We begin with an 81-residue helical minibinder that has no settled place on its target: the modelling cannot say with confidence how the two sit together. The target is primosomal replication protein N from Alcanivoracaceae.

Target sequence: MSTQQNCCVLTGQIAEIEPVRYTPAGVPRLRVWLEHRSRQEEAGTPREVHARLAVILAGTLTDSASGLNVGDQVRVEGFISRAGLKGDAKDRLQLHAQSLSRLD

Starting binder: SYTREENEKLLKIAAKLGDKEGIQKIIIARFNYYLNQVKEYGDDIDEIELKDYKQFAAAYGKYDEESKEKLEKILEEKLNN

Predicted structure:
């Protein structure tokens, strides 16, 4: 087992839901784009934070996402990974969801 | 839905019926689906997904070599710079 930790929690609004796709192994995979906006403190200074991040749902979690709509507020817990193996994708990060819940 | 279990079930049925043409048609359709998927998601294919595509091509390429070659070619293009 790896001794490194990789835990990420992010809340935001769903900006885009892509069509589900299936790998040859038969695993459903759903990419959702999450827009995060918050106010944070950085070095004693208030800052507005805007982020847009791909969230990857896979397997049975895609069934749990069936009721999601663009505009929904959600909380995602999971881990960070690169989007792909080369080019811009290897430098781009995405959040692989281990859980996702809708917020009121 | 295109689970591995569903694909194998369909192939077993075609094999029991002796439907070699049906087997090939099913496999070609699967190759085309994955080829289009790889084209659409391009550089956003990670190592685990890439392995899955390669394993499929190796396992089912015997049913249609042309389809195998097309998929392998685009996978190689996505891996190289």
């Amino acid at each position: 087992m790896s001794t490194q930790q990789n835990c990420c929690v992010l809340t935001g609004q769903i900006a885009e839901i892509e069509p589900v796709r299936y790998t040859p192994a038969g695993v459903p995979r759903l990419r959702v784009w999450l827009e995060h906006r918050s106010r944070q403190e950085e070095a004693g200074t208030p800052r507005e934070v805007h982020a847009r991040l791909a969230v990857i749902l896979a397997g049975t979690l895609t069934d749990s996402a069936s009721g999601l709509n663009v505009g929904d507020q959600v909380r995602v817990e999971g881990f960070i990974s690169r989007a792909g193996l080369k080019g811009d994708a290897k430098d781009r990060l995405q959040l692989h969801a281990q859980s996702l819940s809708r917020l009121d | 839905s295109y689970t591995r279990e569903e694909n194998e079930k369909l192939l077993k049925i075609a094999a029991k019926l002796g439907d070699k043409e049906g087997i090939q048609k099913i496999i070609i359709a699967r190759f085309n689906y994955y080829l289009n998927q790889v084209k659409e998601y391009g550089d956003d294919i990670d190592e685990i997904e890439l392995k899955d595509y390669k394993q499929f091509a190796a396992a089912y390429g015997k049913y249609d070599e042309e389809s195998k070659e097309k998929l392998e070619k685009i996978l190689e293009e996505k891996l190289n710079n």

Everything that follows, the structures as well as the changes in binding, comes from computation and not from measurement. Each variant is built on the best design so far and compared with it.

## Variant 1: Asp44 and Glu47

D44T+E47V is predicted to bind more weakly than the start. It removes two negative charges from the binder, one in a loop and one in helix 3. Neither design has a reliable pose, so we have no contacts to explain the result.

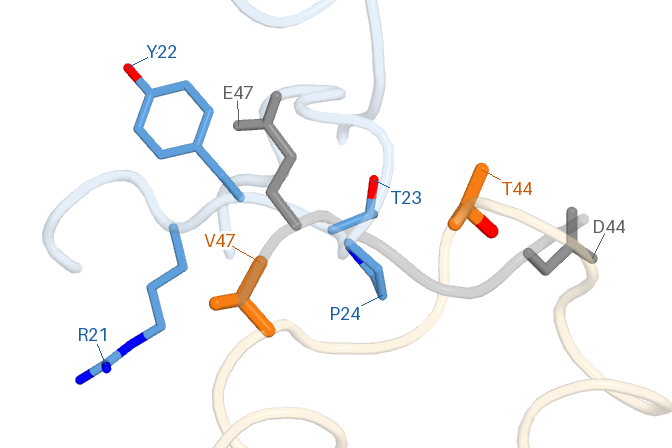
D44T+E47V near target Arg21, Tyr22, Thr23 and Pro24, with the old binder laid onto the new pose; in the close-ups, old side chains are gray, new ones orange and target residues blue. In every panel, a dashed line is a polar contact in that particular model; only those that persist from model to model count as bonds in the text.

## Variant 2: Arg4, Asp46 and Leu50

R4E+D46E+L50Y is predicted to be tolerated, with about the same result as the start. It reverses a charge in helix 1, lengthens a loop acid and puts an aromatic ring in helix 3. The binder's placement remains uncertain, and we keep the starting design.

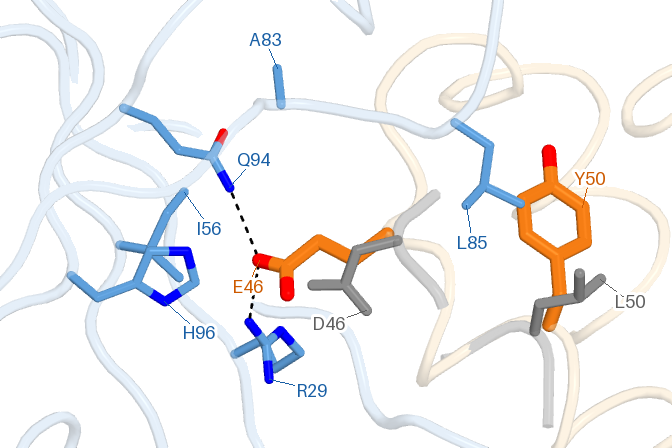
D46E+L50Y with target Arg29, Ile56, Ala83, Leu85, Gln94 and His96.

## Variant 3: Tyr2, Lys12 and Gly42

Y2H+K12E+G42S is predicted to bind more tightly and becomes the best design so far. We now have a pose we can read, yet the new residues contribute little to it directly. His2 only grazes target Tyr22, while Glu12 in helix 1 and Ser42 in the loop make no lasting target contact. The benefit may be indirect, perhaps through overall charge or a less flexible loop, and no single replacement can claim it.

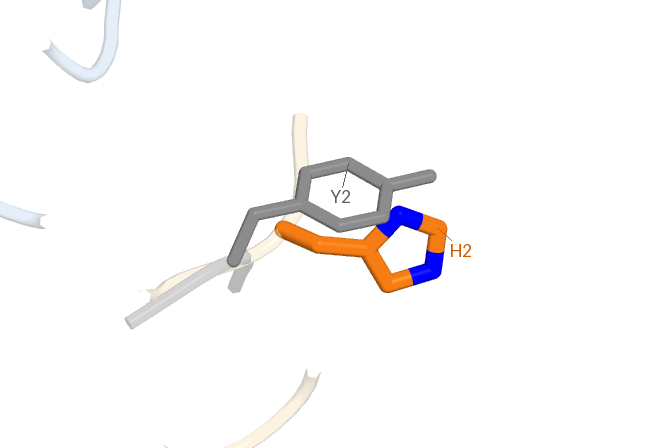
Y2H, with no target residue near enough to be drawn.

## Variant 4: Ser1, Tyr34 and Glu47

S1M+Y34I+E47Y is predicted to be severely damaging, and the pose becomes uncertain again. Ser1 has no steady contact to lose. But Tyr34, in helix 2, rests on target Pro24, and Glu47 forms a salt bridge with target Arg82 while lying against Leu85. Giving up a ring that suits proline, or a charge that suits arginine, could account for the drop.

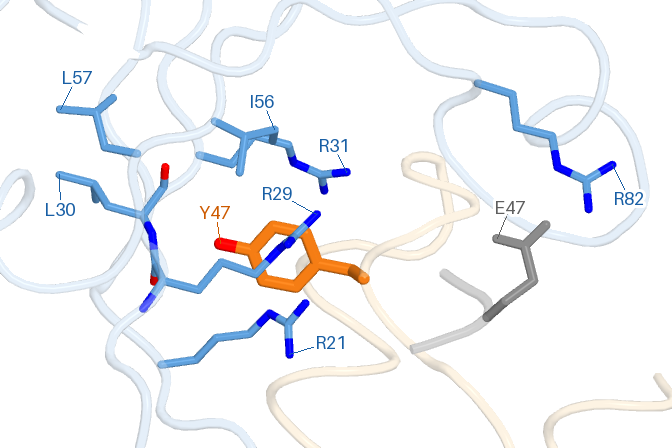
E47Y, with the variant laid onto the earlier design's pose, and target Arg21, Arg29, Leu30, Arg31, Ile56, Leu57 and Arg82.

## Variant 5: Asp44, Leu50 and Asp52

With D44Q+L50V+D52V, predicted binding is much weaker and no dependable pose remains. In the best design so far, Asp44 makes salt bridges and backbone hydrogen bonds to target Arg21 and Arg29, and leans on Arg31. Neutral glutamine cannot supply that charge. In helix 3, Leu50 meets target Leu85 and Asp52 meets Pro24; valine, which favors helices less than leucine, may disturb this packing too.

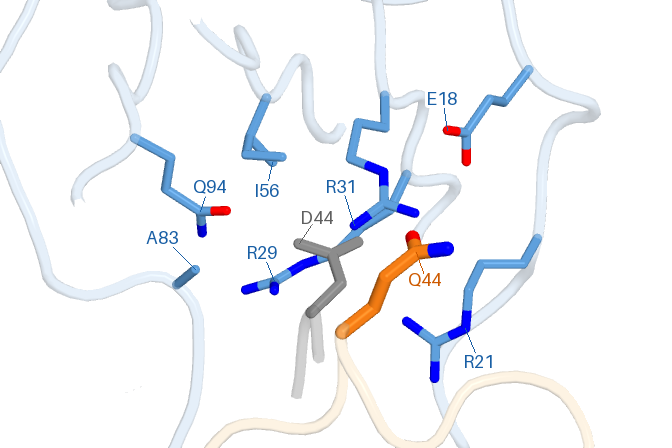
D44Q with target Glu18, Arg21, Arg29, Arg31, Ile56, Ala83 and Gln94.

## Variant 6: Glu49 and Glu77

E49D+E77D is far inferior by the score, although both charges are preserved. Glu49, in helix 3, pairs with target Arg21 and lies against Thr23. Glu77, in helix 4, hydrogen-bonds through its backbone to target Lys86. After the replacements the binder cannot be placed reliably. Aspartate is one carbon shorter and a poorer helix former, so charge alone appears insufficient at one or both sites.

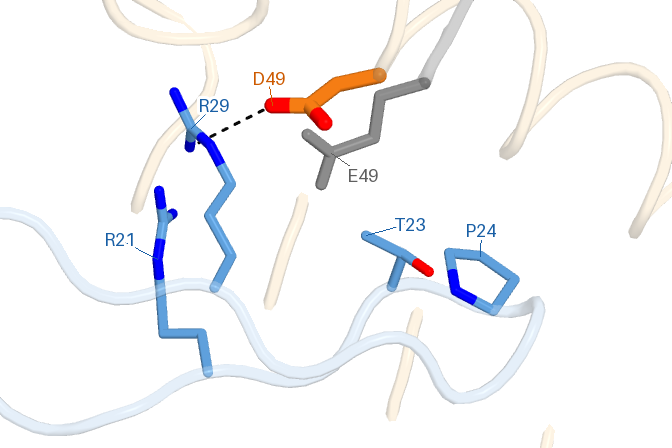
E49D with target Arg21, Thr23, Pro24 and Arg29.

## Variant 7: Glu49 and Glu77 again

E49H+E77K is predicted to bind far more weakly, also without a trustworthy pose. Histidine removes the negative partner of target Arg21, and lysine brings a positive charge near target Lys86. Both are plausible costs, but these two positions have again changed together, so we cannot separate them.

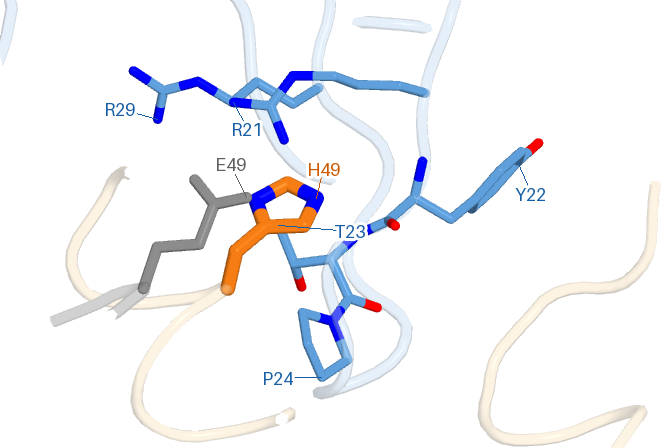
E49H, with the variant laid onto the earlier design's pose, and target Arg21, Tyr22, Thr23, Pro24 and Arg29.

## Variant 8: Asp43, Glu47 and Lys78

For D43L+E47M+K78D, the prediction is much weaker binding, with the placement left unresolved. The loop residue Asp43 bridges to target Arg31 and Arg92, with a backbone hydrogen bond to the latter, and Glu47 pairs with Arg82. Hydrophobic side chains can make none of those salt bridges. Lys78 only brushes target Lys86, and an acid there evidently does not rescue the combination.

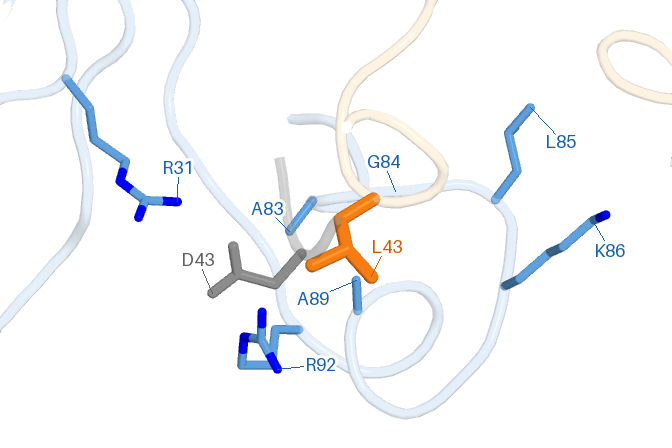
D43L with target Arg31, Ala83, Gly84, Leu85, Lys86, Ala89 and Arg92.

## Variant 9: Gln24, Tyr33 and Tyr34

Q24M+Y33W+Y34F, all in helix 2, is predicted to be highly damaging. Gln24 has no regular target partner, Tyr33 hydrogen-bonds to the backbone of target Tyr22, and Tyr34 sits on Pro24. The variant has no clear pose. Both aromatic positions stay aromatic but lose their hydroxyl groups, which suggests that ring shape or hydrogen bonding may matter here.

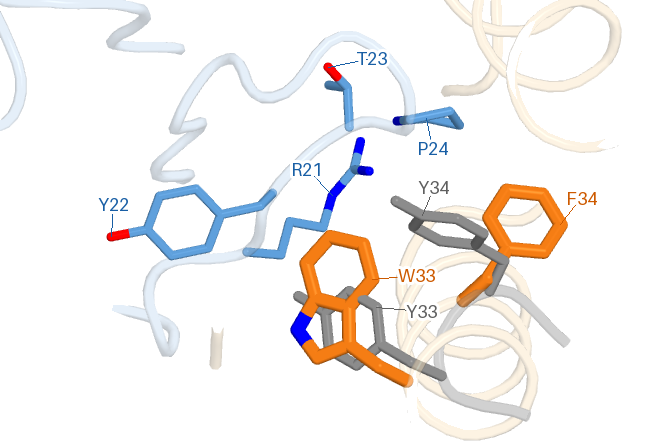
Y33W+Y34F, with the variant laid onto the earlier design's pose, and target Arg21, Tyr22, Thr23 and Pro24.

## Variant 10: Ile45, Glu76 and Glu77

I45V+E76A+E77D comes out greatly inferior by the score and loses the defined pose. Ile45, in the loop, only skims target Arg21, Ala83, Gly84 and Leu85. Glu76 makes slight contact with target Lys86, to which the Glu77 backbone hydrogen-bonds. These modest contacts do not readily explain so large a loss.

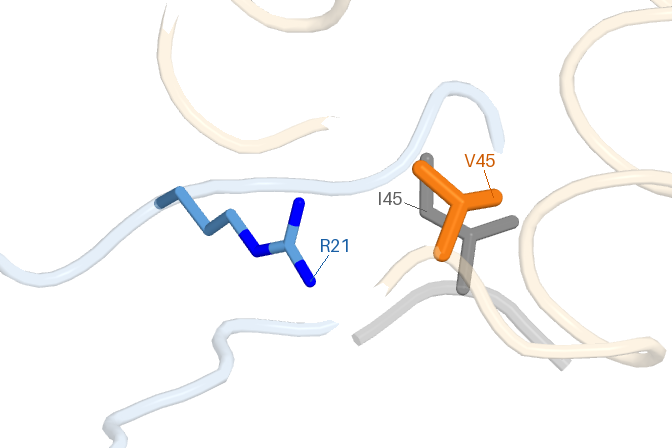
I45V with target Arg21.

## Variant 11: Ile27 and Lys78

I27A+K78Y is predicted to be advantageous, and both replacements are carried forward. Position 27, in helix 2, has no steady target contact before or after. Where Lys78 merely brushed target Lys86, Tyr78 now packs against it. A ring can lie along lysine's carbon chain without charge repulsion, which may help, though I27A could contribute as well.

The interface also shifts. Binder Tyr34 gains packing on target Tyr22 and Thr23, and Tyr41 on Pro19. Hydrogen bonds disappear from binder Tyr33 to target Tyr22, from Gln37 to Arg21, and from the Asp43 backbone to Arg92.

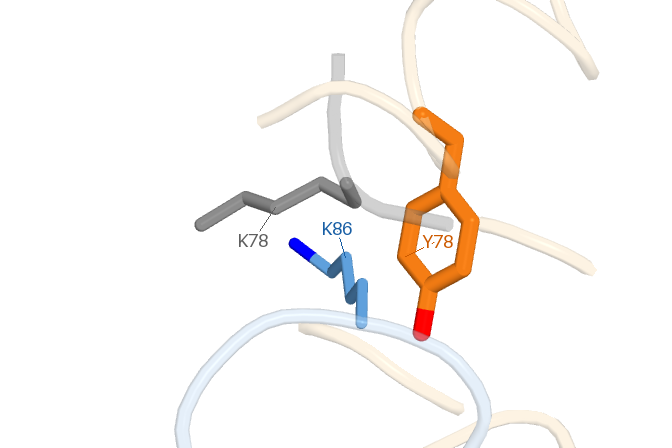
K78Y with target Lys86.

## Variant 12: Arg4, Asp43 and Glu49

R4E+D43L+E49L is predicted to bind much more weakly. Arg4 packs on target Ala25 and hydrogen-bonds to its backbone; Glu4 does neither. Asp43, though close to the like-charged target Glu18, now bridges to Arg21, Arg29 and Arg31, whereas Leu43 makes only glancing contacts. Leu49 keeps the packing of Glu49 on target Thr23 and Arg29 but loses its salt bridges to Arg21 and Arg29.

A new backbone hydrogen bond between binder Ile45 and target Leu85 does not compensate. The likely lesson is that this arginine cluster needs charged partners as well as packing.

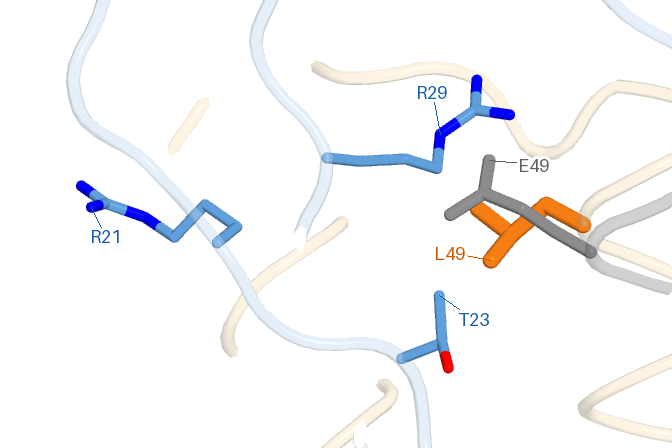
E49L with target Arg21, Thr23 and Arg29.

## Variant 13: Tyr41, Asp46 and Asn81

Y41V+D46T+N81Q is inferior by the score. Val41 retains the packing on target Pro19 and the backbone hydrogen bond to Arg31, and the binder's terminal residue stays peripheral, near target Lys86. The clearest change is at 46: aspartate pairs with target Arg29 and hydrogen-bonds to Gln94, while threonine only grazes them and their neighbors. Binder Asp44 also trades its Arg92 salt bridge for contacts with target Gly84, Leu85 and Lys86. The lost charge pairs are a plausible cause.

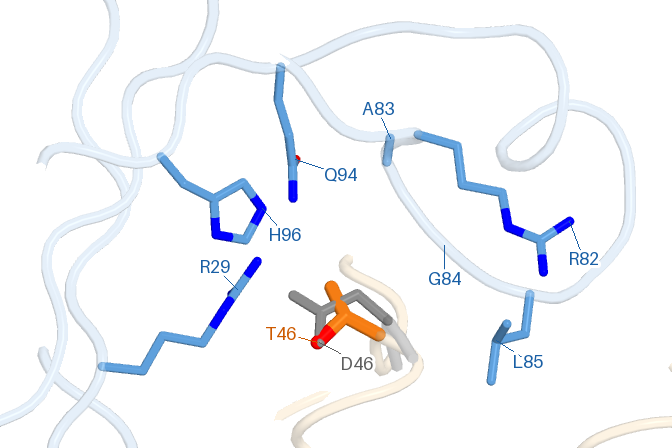
D46T with target Arg29, Arg82, Ala83, Gly84, Leu85, Gln94 and His96.

## Variant 14: Ser42 and Asp46

Predicted binding is far weaker for S42I+D46E. Glu46 keeps the bonds to target Arg29 and Gln94 and adds one to His96, and it was part of a tolerated set in variant 2, albeit without a reliable pose. Ile42 loses serine's light touch on target Arg31. Binder Tyr41 lets go of target Pro19 and Arg31, and Tyr34 of Tyr22, despite new contacts from binder Arg4, Asp44 and Tyr78. A branched side chain at 42 may distort the loop, though we cannot isolate that effect.

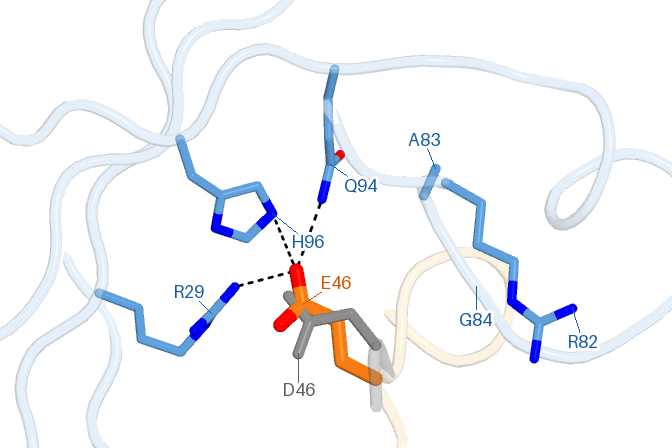
D46E with target Arg29, Arg82, Ala83, Gly84, Gln94 and His96.

## Variant 15: Glu47, Phe56 and Asn81

E47P+F56N+N81S is predicted to be damaging. Pro47 packs against target Arg82, Gly84 and Leu85 but cannot form glutamate's salt bridge to Arg82. Asn56, in helix 3, still meets target Pro24, with less nonpolar surface than phenylalanine, and Ser81 stays marginal at Lys86. The loop's contacts rearrange too, with binder Asp43 exchanging target Arg21 for Arg92. The missing charge or the missing ring could be responsible.

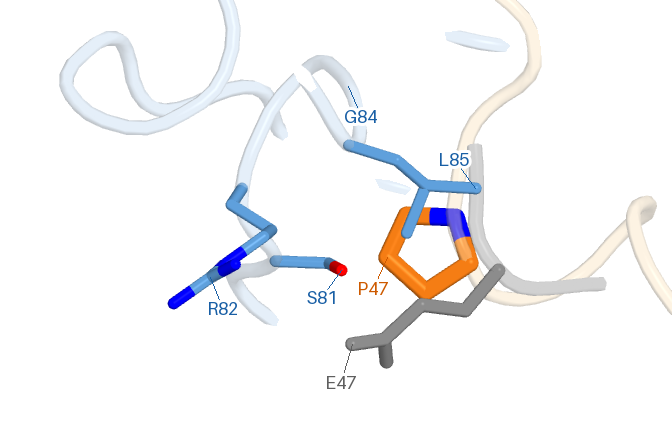
E47P with target Ser81, Arg82, Gly84 and Leu85.

## Variant 16: His2, Ile23 and Tyr60

H2Y+I23V+Y60A is superior by the score and becomes the best design so far. The restored Tyr2 just reaches target Gly26, where His2 had no steady partner, and binder Ser1 gains packing on target Tyr22. Positions 23 and 60, in helices 2 and 3, make no lasting target contact in either form. These small differences do not really explain the gain, but they show that His2 is not needed to hold the pose.

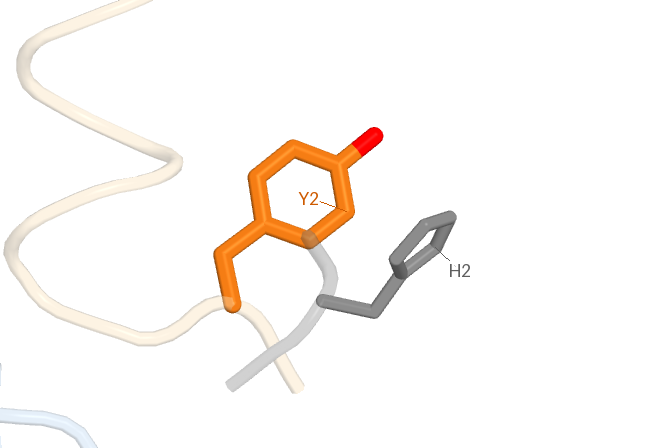
H2Y, with the old binder laid onto the new pose and no target residue near enough to be drawn.

## Variant 17: Asn7, Asp44 and Glu47

N7K+D44E+E47V is predicted to bind more weakly. Lys7, in helix 1, loses asparagine's faint contact with target Pro24. Glu44 still packs on target Ala89, but pairs with Lys86 instead of Arg92 and loses the backbone hydrogen bond to Arg21. Val47 gives up the Arg82 salt bridge and scarcely reaches Leu85. Binder Asp43 gains a bridge to target Arg29, while Ser1 and Asp52 lose packing. Every variant that removes Glu47 has fared worse, which points to that acid, although it never changes alone.

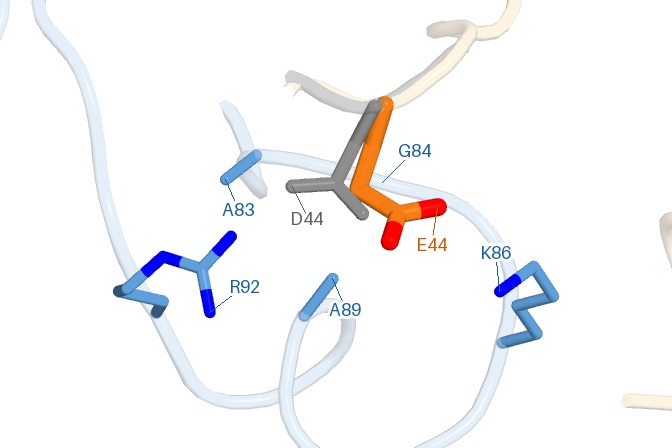
D44E with target Ala83, Gly84, Lys86, Ala89 and Arg92.

## Variant 18: Ser42 and Phe56

S42N+F56R is predicted to be strongly damaging, even though the local contacts survive. Asn42 keeps the backbone hydrogen bond to target Arg31, and Arg56 still lies on Pro24. Elsewhere, binder Gln37 loses target Arg21 and Tyr22, and Ser1 loses Tyr22, while Arg30 and Asp52 gain hydrogen bonds to the backbone of target Pro24 and Ala25, respectively. As in variant 15, a polar residue may suit the proline less well than a ring does, but position 42 could equally be the cause.

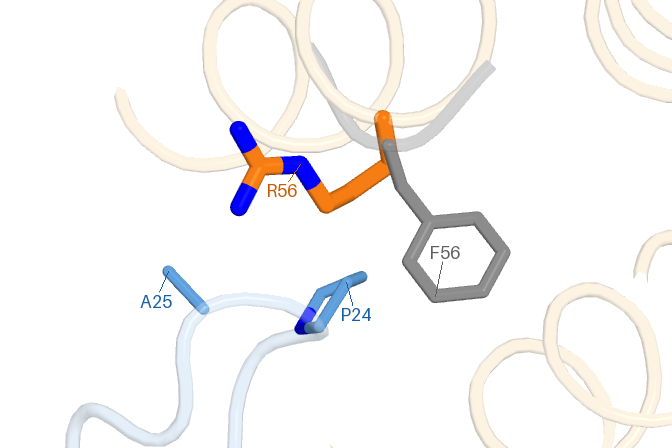
F56R with target Pro24 and Ala25.

## What this target wants

The best design overall is variant 16, which differs from the start by K12E+I23V+I27A+G42S+Y60A+K78Y. It is far superior by the score and has a confidently modelled interface.

Final binder: SYTREENEKLLEIAAKLGDKEGVQKIAIARFNYYLNQVKEYSDDIDEIELKDYKQFAAAAGKYDEESKEKLEKILEEYLNN

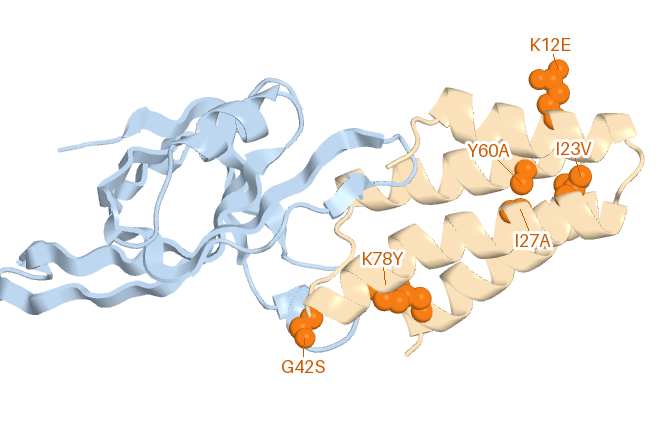
The whole final complex, with the target pale blue, the binder pale orange and the side chains that differ from the start as orange spheres.

The predictions favor an acidic loop and start of helix 3, facing the target's arginines. Binder Asp43 pairs with target Arg21 and Arg31, Asp44 with Arg92, Asp46 with Arg29, Glu47 with Arg82, and Glu49 with Arg21 and Arg29. Just before them, a small serine at 42 fares better than the larger residues tried.

Around this charged center, the models favor aromatic and nonpolar packing. Binder Tyr34, Tyr53 and Phe56 gather on target Pro24, with Asp52 hydrogen-bonding to Thr23. Binder Tyr41 covers target Pro19 and Arg21, and Gln37 hydrogen-bonds to the backbone of target Tyr22. Ile48 meets target Phe79, Leu50 and Leu79 meet target Leu85, and Tyr78 lies against target Lys86.

The predictions argue against neutralizing the interface acids, assuming that aspartate and glutamate are interchangeable, or replacing the rings on Pro24 with polar or branched side chains. Because every variant combines replacements, these preferences are inferences, and some of the gains may come from residues that make no steady contact with the target.